Student: Which surface of the target does this binder cover?

Tutor: A helical face of DivK, a polar-differentiation response regulator from the Brucella/Ochrobactrum group. It has a hydrophobic patch, bordered by acidic residues and a loop. All structures and outcomes here are computed, so real binding may differ.

Student: The target sequence is MGIFAGDKTTVLVVEDEALLRLVAVGELEDAGIVTLEAENGSQALDILSCNRGIDIVFTDIDMPGGINGIELANIVREAYPHIRVIVVSGLSNIKNTALHETIPFYSKPYDMARIIQQMQALDRDAQPEAPLKSGI

The starting 91-residue minibinder is QEEEEEEEEDEEDLEELVVEMIALFKKLMEKAKKTGAISPATLELIYNFLMRMGRAAYAIKASGSGAARSRLLRRFRRFRKALYEYLRALQ

The two are predicted to dock like this:
Amino acid sequence: MGIFAGDKTTVLVVEDEALLRLVAVGELEDAGIVTLEAENGSQALDILSCNRGIDIVFTDIDMPGGINGIELANIVREAYPHIRVIVVSGLSNIKNTALHETIPFYSKPYDMARIIQQMQALDRDAQPEAPLKSGI
Amino acid sequence: QEEEEEEEEDEEDLEELVVEMIALFKKLMEKAKKTGAISPATLELIYNFLMRMGRAAYAIKASGSGAARSRLLRRFRRFRKALYEYLRALQ
């Protein structure tokens, strides 16, 4: 049934710190969001290549292991243009990073309720190219 | 062996887990203040989520739902493991 594809948002949570990853996953699950977890950028890319139902990548900027959150965000924008990226960071401002202006950024401590509202608004009011959501 | 693990899980009181998690978080806060290893912003995220889990534990104790209880216990166990590992890494 394709009817439910747009009813449940699937978010890939990318965070190397296990405690923070658990916090993000728990908050999203409590809001009825389906989650997948990755510990680093490489694992996130593997998951993306195997999971076509991912709607959003929610990633921390500072991740060790070769691919940081900015690099991941750029790869996702180019390879998966239908997937939206949201970035979080402990940095108080974004000027010291190469994050593209169009990618939403939230500094810690972020308000997960506000981020979830943005995720849900993107699904419902989706840019005109996403008509599948009209049946919700 | 599986029975023993299930008995330990069944014997774990959600209230005791909440108390343990609060104590571990207080230790994390103290170490973070002294070392600067964890930002106040990160500590706030962790604290807020811990409080939500505590409220969930209270609600389930009142309702008695077995499936919801098992899911919450699993979440607490994951969180506790991560807290211990984090505290160990700060030493």
């Amino acid at each position: 049934m394709g009817i439910f594809a747009g009813d449940k948002t699937t978010v890939l949570v990318v965070e190397d710190e296990a405690l923070l990853r658990l916090v993000a996953v728990g908050e999203l699950e409590d809001a009825g969001i389906v989650t997948l977890e990755a510990e680093n950028g490489s694992q996130a890319l593997d998951i993306l290549s195997c999971n076509r139902g991912i709607d959003i990548v929610f990633t921390d900027i500072d991740m060790p292991g070769g691919i940081n959150g900015i690099e991941l965000a750029n790869i996702v924008r180019e390879a998966y243009p239908h997937i939206r990226v949201i970035v979080v960071s402990g940095l108080s401002n974004i000027k010291n990073t190469a994050l593209h202006e169009t990618i939403p950024f939230y500094s810690k401590p972020y308000d997960m309720a506000r981020i979830i509202q943005q995720m849900q608004a993107l699904d419902r009011d989706a840019q005109p190219e996403a008509p599948l959501k009209s049946g919700i | 062996q599986e029975e023993e693990e299930e008995e330990e899980e069944d014997e774990e009181d959600l209230e005791e887990l909440v108390v343990e998690m609060i104590a571990l978080f207080k230790k994390l806060m103290e170490k973070a203040k002294k070392t600067g290893a964890i930002s106040p912003a990160t500590l706030e995220l962790i604290y807020n989520f811990l409080m939500r889990m505590g409220r969930a534990a209270y609600a389930i104790k009142a309702s008695g739902s077995g499936a919801a209880r098992s899911r919450l216990l699993r979440r607490f166990r994951r969180f506790r493991k991560a807290l211990y590992e984090y505290l160990r890494a700060l030493q």

Tutor: Its second and third helices face the target. Mutations are always in the binder, and the residues they touch belong to the target. Each variant is compared with the template, the best design so far.

Student: Phe49 rests on Val23, Gly26 and Glu27, Ala56 has no steady partner, and Arg75 pairs with Glu29 and Asp30. Which way does affinity move with phenylalanine 49 to tyrosine, alanine 56 to lysine and arginine 75 to glutamine?

Tutor: Upward, in the prediction, making this the template. Tyr49 keeps the packing, Gln75 hydrogen-bonds to Glu29, and Lys56 forms a salt bridge with Asp30, which the binder's Arg52 releases. Lysine suits that acidic edge, but no mutation can be credited alone.

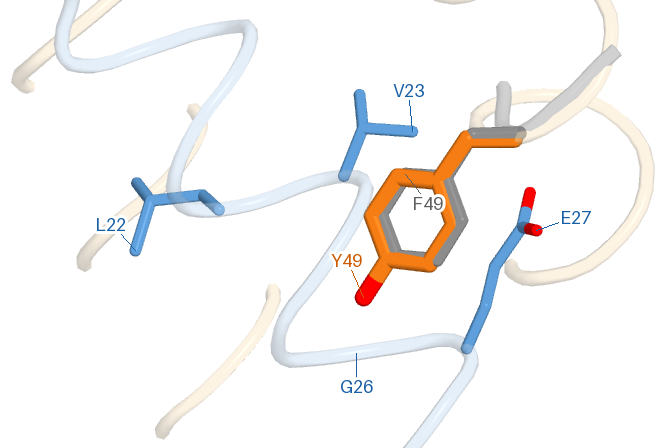
Phenylalanine 49 to tyrosine near Val23, Gly26 and Glu27, with the old side chain gray, the new orange and target residues blue. Only one of the repeated predictions is pictured each time, with dashes for its possible hydrogen bonds; the text counts only contacts that most of the models share.

Student: Ile46 and Tyr86 touch Leu19, while Arg78 lies against Leu22 and pairs with Glu37. Could isoleucine 46 to valine, arginine 78 to methionine and tyrosine 86 to phenylalanine cost some grip?

Tutor: Yes, the predicted grip loosens. Met78 keeps Leu22 but cannot pair with Glu37, and Phe86 only grazes Leu19. Either loss may matter.

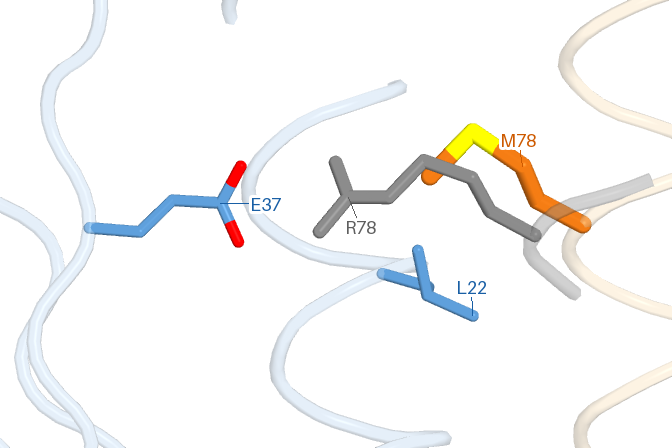
Arginine 78 to methionine, beside Leu22 and Glu37.

Student: Ala68 has no steady partner. Would you estimate that alanine 68 to arginine improves, impairs or maintains binding?

Tutor: It is predicted to improve it, and is carried forward. Arg68 has no steady partner either, so contacts don't explain the gain.

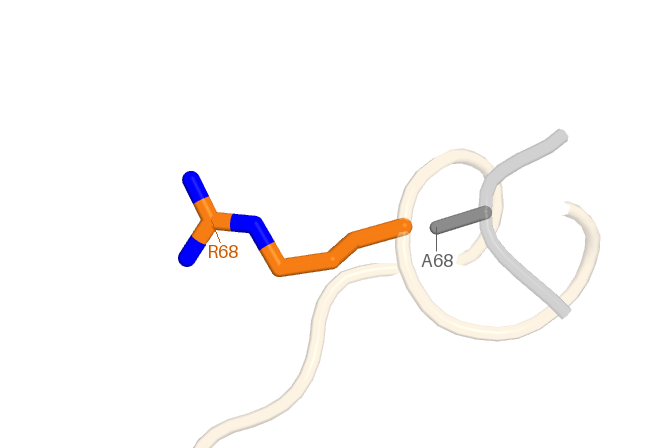
Alanine 68 to arginine, with no target residue close enough to draw.

Student: Ser70 also lacks a steady partner. With serine 70 to arginine, is binding tightened or loosened?

Tutor: Loosened, by the look of the prediction. Arg70 finds no partner, and the binder's neighboring Arg71 loses its salt bridge with Asp30, a possible cause.

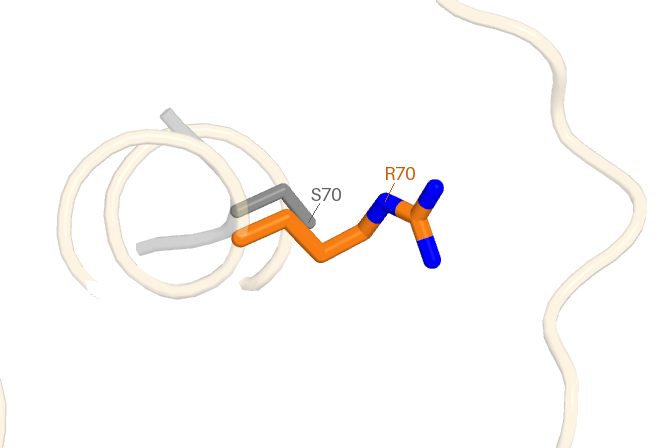
Serine 70 to arginine, with no target residue close enough to draw.

Student: Leu28 grazes Leu19, Leu45 contacts Leu20 and the Lys108, Pro109 and Tyr110 loop, and Arg78 holds Leu22 and Glu37. Do leucine 28 to valine, leucine 45 to glycine and arginine 78 to asparagine tighten or loosen the modelled complex?

Tutor: They loosen it greatly, leaving no reliable placement. Glycine removes a packing side chain and asparagine a charge, so both are suspects.

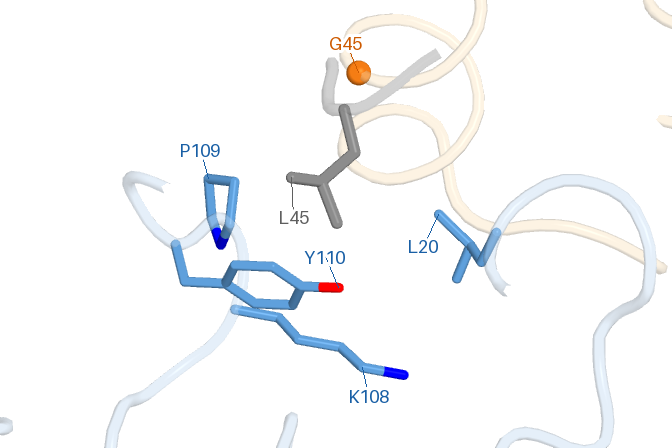
Leucine 45 to glycine, beside Leu20, Lys108, Pro109 and Tyr110.

Student: Arg71 pairs with Asp30. Where does affinity go with arginine 71 to tyrosine?

Tutor: Sharply downward, as computed. Tyr71 touches and hydrogen-bonds to Glu29, while the binder's Gln75 loses its bond there. A neutral ring seems a poor substitute for a charge pair.

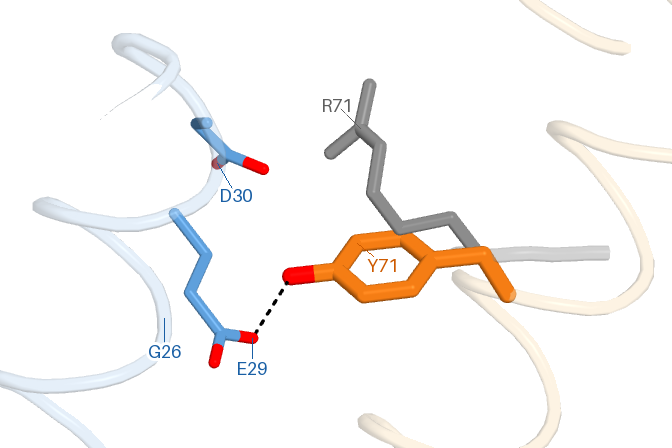
Arginine 71 to tyrosine, near Gly26, Glu29 and Asp30.

Student: Neither Leu24 nor Gly54 steadily touches the target. Could leucine 24 to glutamate and glycine 54 to lysine weaken the grip?

Tutor: No, the modelled grip tightens, giving a new template. Neither gains a partner, but Leu45 shifts from Leu20 to Val23, Ile46 reaches Leu20, and Ala82 reaches Ala18. The effect may be indirect, perhaps through steadier binder helices.

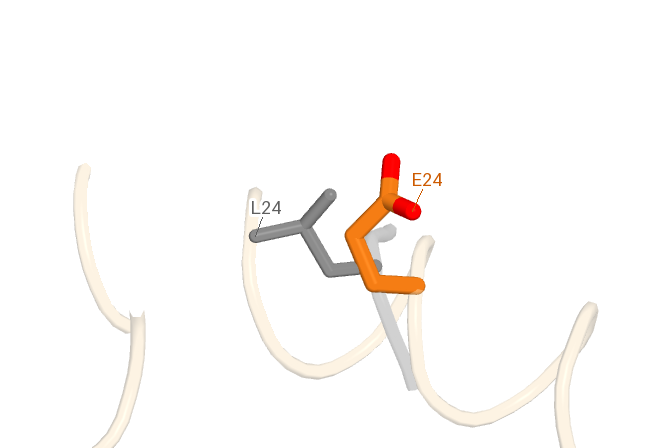
Leucine 24 to glutamate, with no target residue close enough to draw.

Student: Lys56 pairs with Asp30, Gln75 bonds to Glu29, and Phe79 covers Leu19, Leu22 and Val23. What is your estimate for lysine 56 to arginine, glutamine 75 to arginine and phenylalanine 79 to methionine?

Tutor: They likely impair predicted binding. Both arginines form salt bridges, but Met79 retains only Leu22. Charge pairs may not repay the lost ring's broad packing.

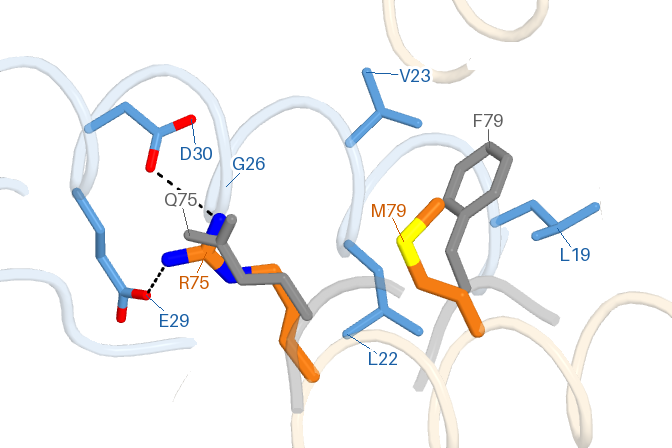
Phenylalanine 79 to methionine and glutamine 75 to arginine, near Leu19, Leu22, Val23, Glu29 and Asp30.

Student: Ile46, Leu83 and Tyr86 all touch Leu19, with Ile46 also on Leu20 and Tyr86 on Glu17. Is binding tighter or looser with isoleucine 46 to valine, leucine 83 to isoleucine and tyrosine 86 to phenylalanine?

Tutor: Looser, the model suggests. Val46 trades Leu20 for Val23, Ile83 hardly reaches Leu19, and Phe86 loses Glu17. Shape around Leu19 seems to matter as well as hydrophobicity.

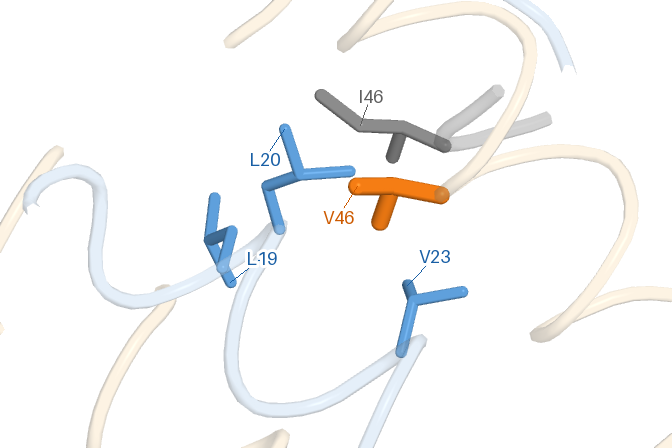
Isoleucine 46 to valine, beside Leu19, Leu20 and Val23.

Student: Arg52 lies against Glu27 in a salt bridge. What does arginine 52 to methionine do to the modelled complex?

Tutor: It loosens it greatly, and no trustworthy arrangement emerges. Methionine is long but uncharged, so the positive charge is probably what counts.

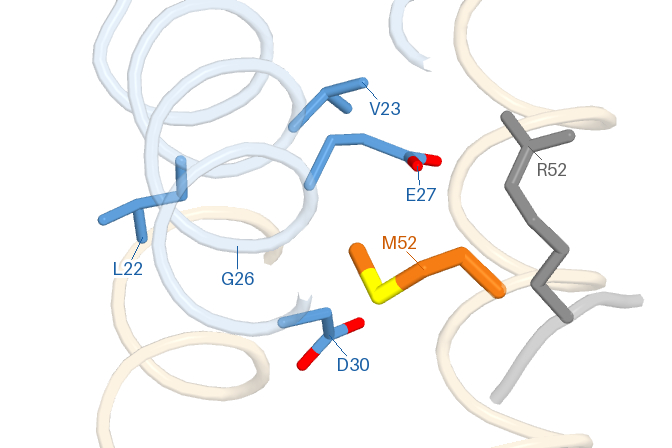
Arginine 52 to methionine, laid onto the earlier design's pose near Val23, Glu27 and Asp30.

Student: Glu44 touches Pro109, Tyr49 covers Val23, Gly26 and Glu27, and Arg78 holds Leu22 and Glu37. Which direction does affinity take with glutamate 44 to tryptophan, tyrosine 49 to asparagine and arginine 78 to valine?

Tutor: Steeply downward in the prediction, with the binder's position uncertain. The lost ring, lost positive charge or added bulk could each contribute.

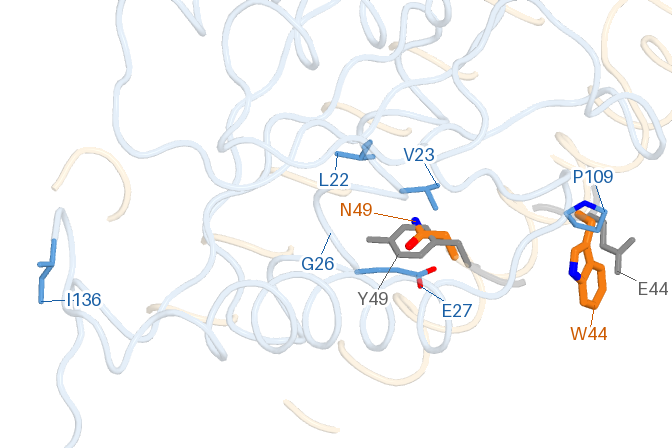
Tyrosine 49 to asparagine and glutamate 44 to tryptophan, near Val23, Gly26, Glu27 and Pro109.

Student: Could arginine 78 to glutamine alone, at that contact with Leu22 and Glu37, cost some grip?

Tutor: Yes, the expected grip loosens greatly. Gln78 still touches Leu22, but the Glu37 salt bridge goes, as does Gln75's bond to Glu29. Packing without the charge appears insufficient.

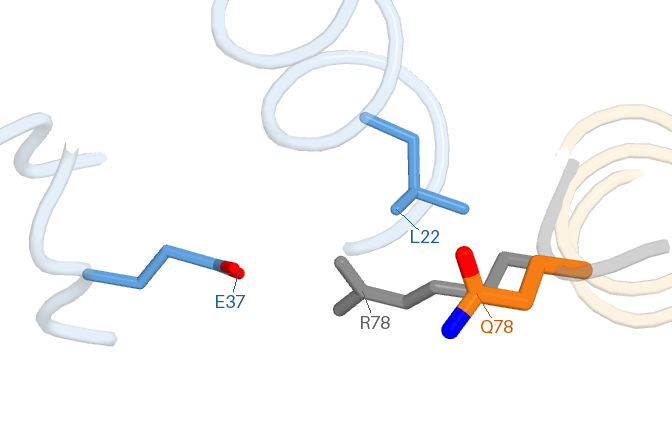
Arginine 78 to glutamine, beside Leu22 and Glu37.

Student: Glu44 touches Pro109, and Ala82 sits against Ala18 and Leu19. Do glutamate 44 to lysine and alanine 82 to proline improve, impair or maintain binding?

Tutor: A large impairment is predicted. Lys44 keeps Pro109, while Pro82 loses Ala18. Proline may distort the binder's helix, though lysine could share the blame.

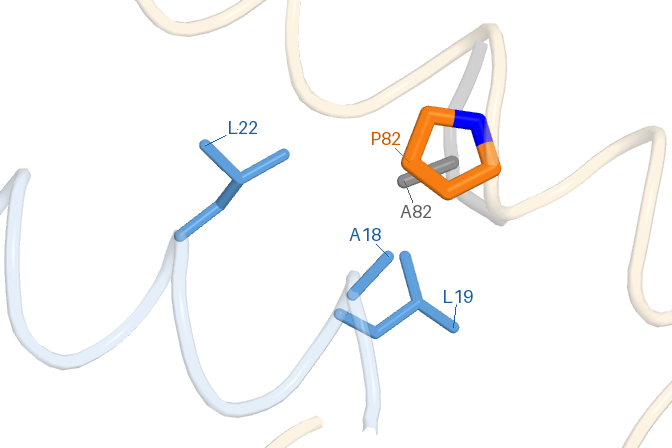
Alanine 82 to proline, beside Ala18, Leu19 and Leu22.

Student: Arg52 pairs with Glu27, Phe79 covers Leu19, Leu22 and Val23, and Leu83 touches Leu19. Is binding tightened or loosened by arginine 52 to phenylalanine, phenylalanine 79 to leucine and leucine 83 to lysine?

Tutor: Much loosened, going by the model. Phe52 rests on Asp30 without a salt bridge, Leu79 keeps only Leu22, and Lys83 just brushes Leu19. Charge pairing and hydrophobic cover probably suffer together.

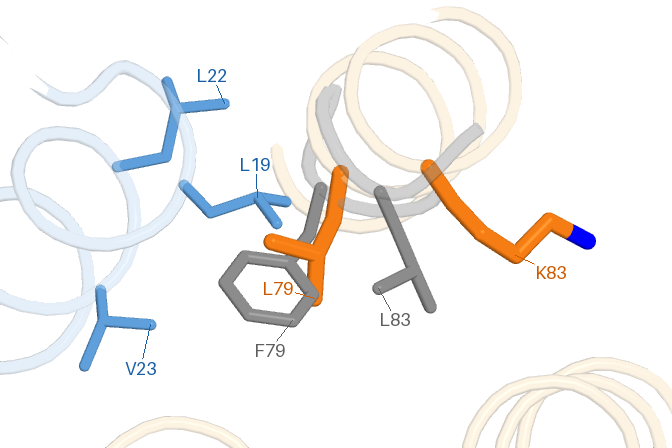
Phenylalanine 79 to leucine and leucine 83 to lysine, near Leu19, Leu22 and Val23.

Student: Tyr49 covers Val23, Gly26 and Glu27, Gln75 bonds to Glu29, and Arg78 holds Leu22 and Glu37. How does the modelled complex respond to tyrosine 49 to glutamate, glutamine 75 to methionine and arginine 78 to leucine?

Tutor: It loosens greatly. Glu49 sits near Glu27, where like charges should repel, while Met75 and Leu78 lose their polar links.

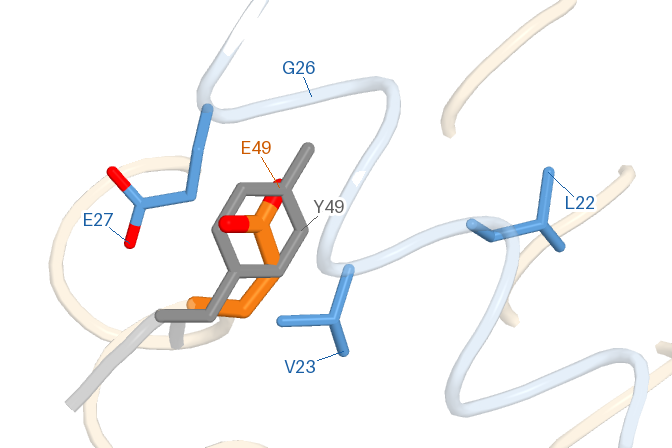
Tyrosine 49 to glutamate, near Val23, Gly26 and Glu27.

Student: Ala41 touches Lys108. Which way does alanine 41 to leucine move affinity?

Tutor: Downward, as modelled. Leu41 also reaches Gly90, but Leu45 loses Val23, Ile46 loses Leu20, and Tyr49 loses Gly26. The bulk may nudge this helix out of place.

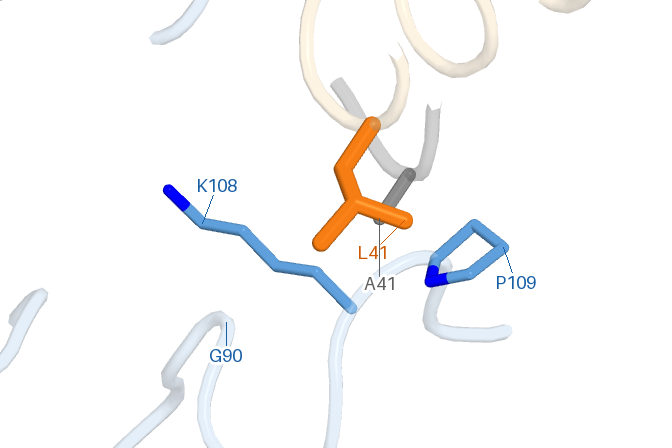
Alanine 41 to leucine, beside Gly90, Lys108 and Pro109.

Student: Arg78 holds Leu22 and Glu37, Ala82 touches Ala18 and Leu19, and Leu83 touches Leu19. Could arginine 78 to leucine, alanine 82 to valine and leucine 83 to alanine cost grip?

Tutor: Yes, a great deal in the prediction. Val82 adds Leu22, but Leu78 abandons Glu37 and Ala83 scarcely meets Leu19. Those losses presumably dominate.

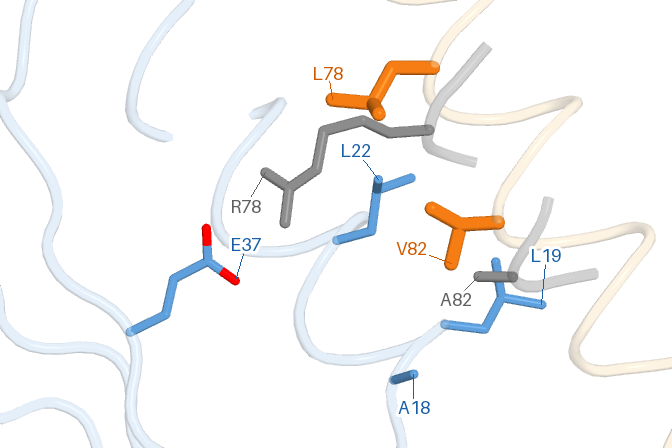
Alanine 82 to valine and arginine 78 to leucine, near Ala18, Leu19, Leu22 and Glu37.

Student: Leu45 contacts Val23 and the Lys108 to Tyr110 loop, Lys56 pairs with Asp30, and Phe79 covers Leu19, Leu22 and Val23. What would you estimate for leucine 45 to glutamine, lysine 56 to arginine and phenylalanine 79 to glutamate?

Tutor: They likely impair computed binding severely, and no dependable pose remains. Glutamine and glutamate plausibly make poor partners for a hydrophobic patch.

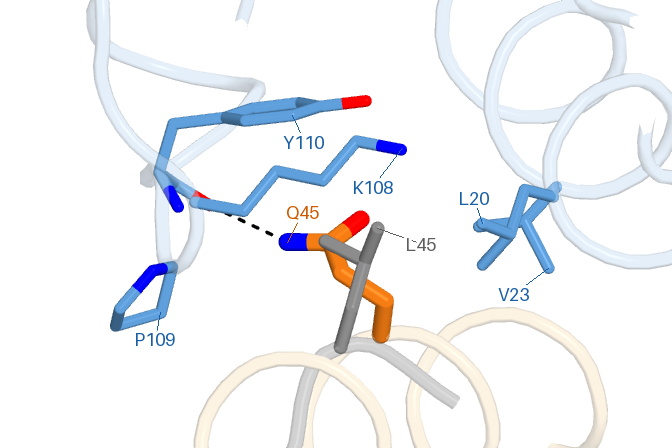
Leucine 45 to glutamine, beside Val23, Lys108, Pro109 and Tyr110.

Student: Which design is best overall?

Tutor: The template carrying Glu24, Tyr49, Lys54, Lys56, Arg68 and Gln75. It is predicted to bind far better than the start, with a confidently modelled interface.

Its sequence is QEEEEEEEEDEEDLEELVVEMIAEFKKLMEKAKKTGAISPATLELIYNYLMRMKRKAYAIKASGSGARRSRLLRQFRRFRKALYEYLRALQ

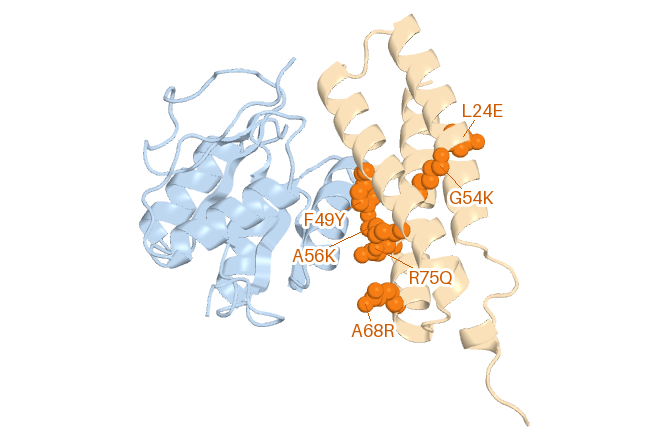
The final complex, with the target pale blue, the binder pale orange and side chains that differ from the start as orange spheres.

Student: What does this target want from a binder?

Tutor: The predictions favor positive charges facing its acidic residues: Arg52 for Glu27, Arg71 for Asp30 and Arg78 for Glu37, each supported by a single mutation. Lys56 and Gln75 add polar links along that edge.

They also favor well-fitted hydrophobic side chains over the target's Leu19, Leu20, Leu22 and Val23, namely Leu45, Ile46, Phe79 and Leu83, flanked by aromatic Tyr49 and Tyr86. That evidence comes from combined mutations, so it is less certain.

They disfavor neutralizing those arginines, placing acid beside the target's Glu27, and shrinking the hydrophobic side chains or making them polar. Binder position 41 seems best kept small, and position 82 free of proline.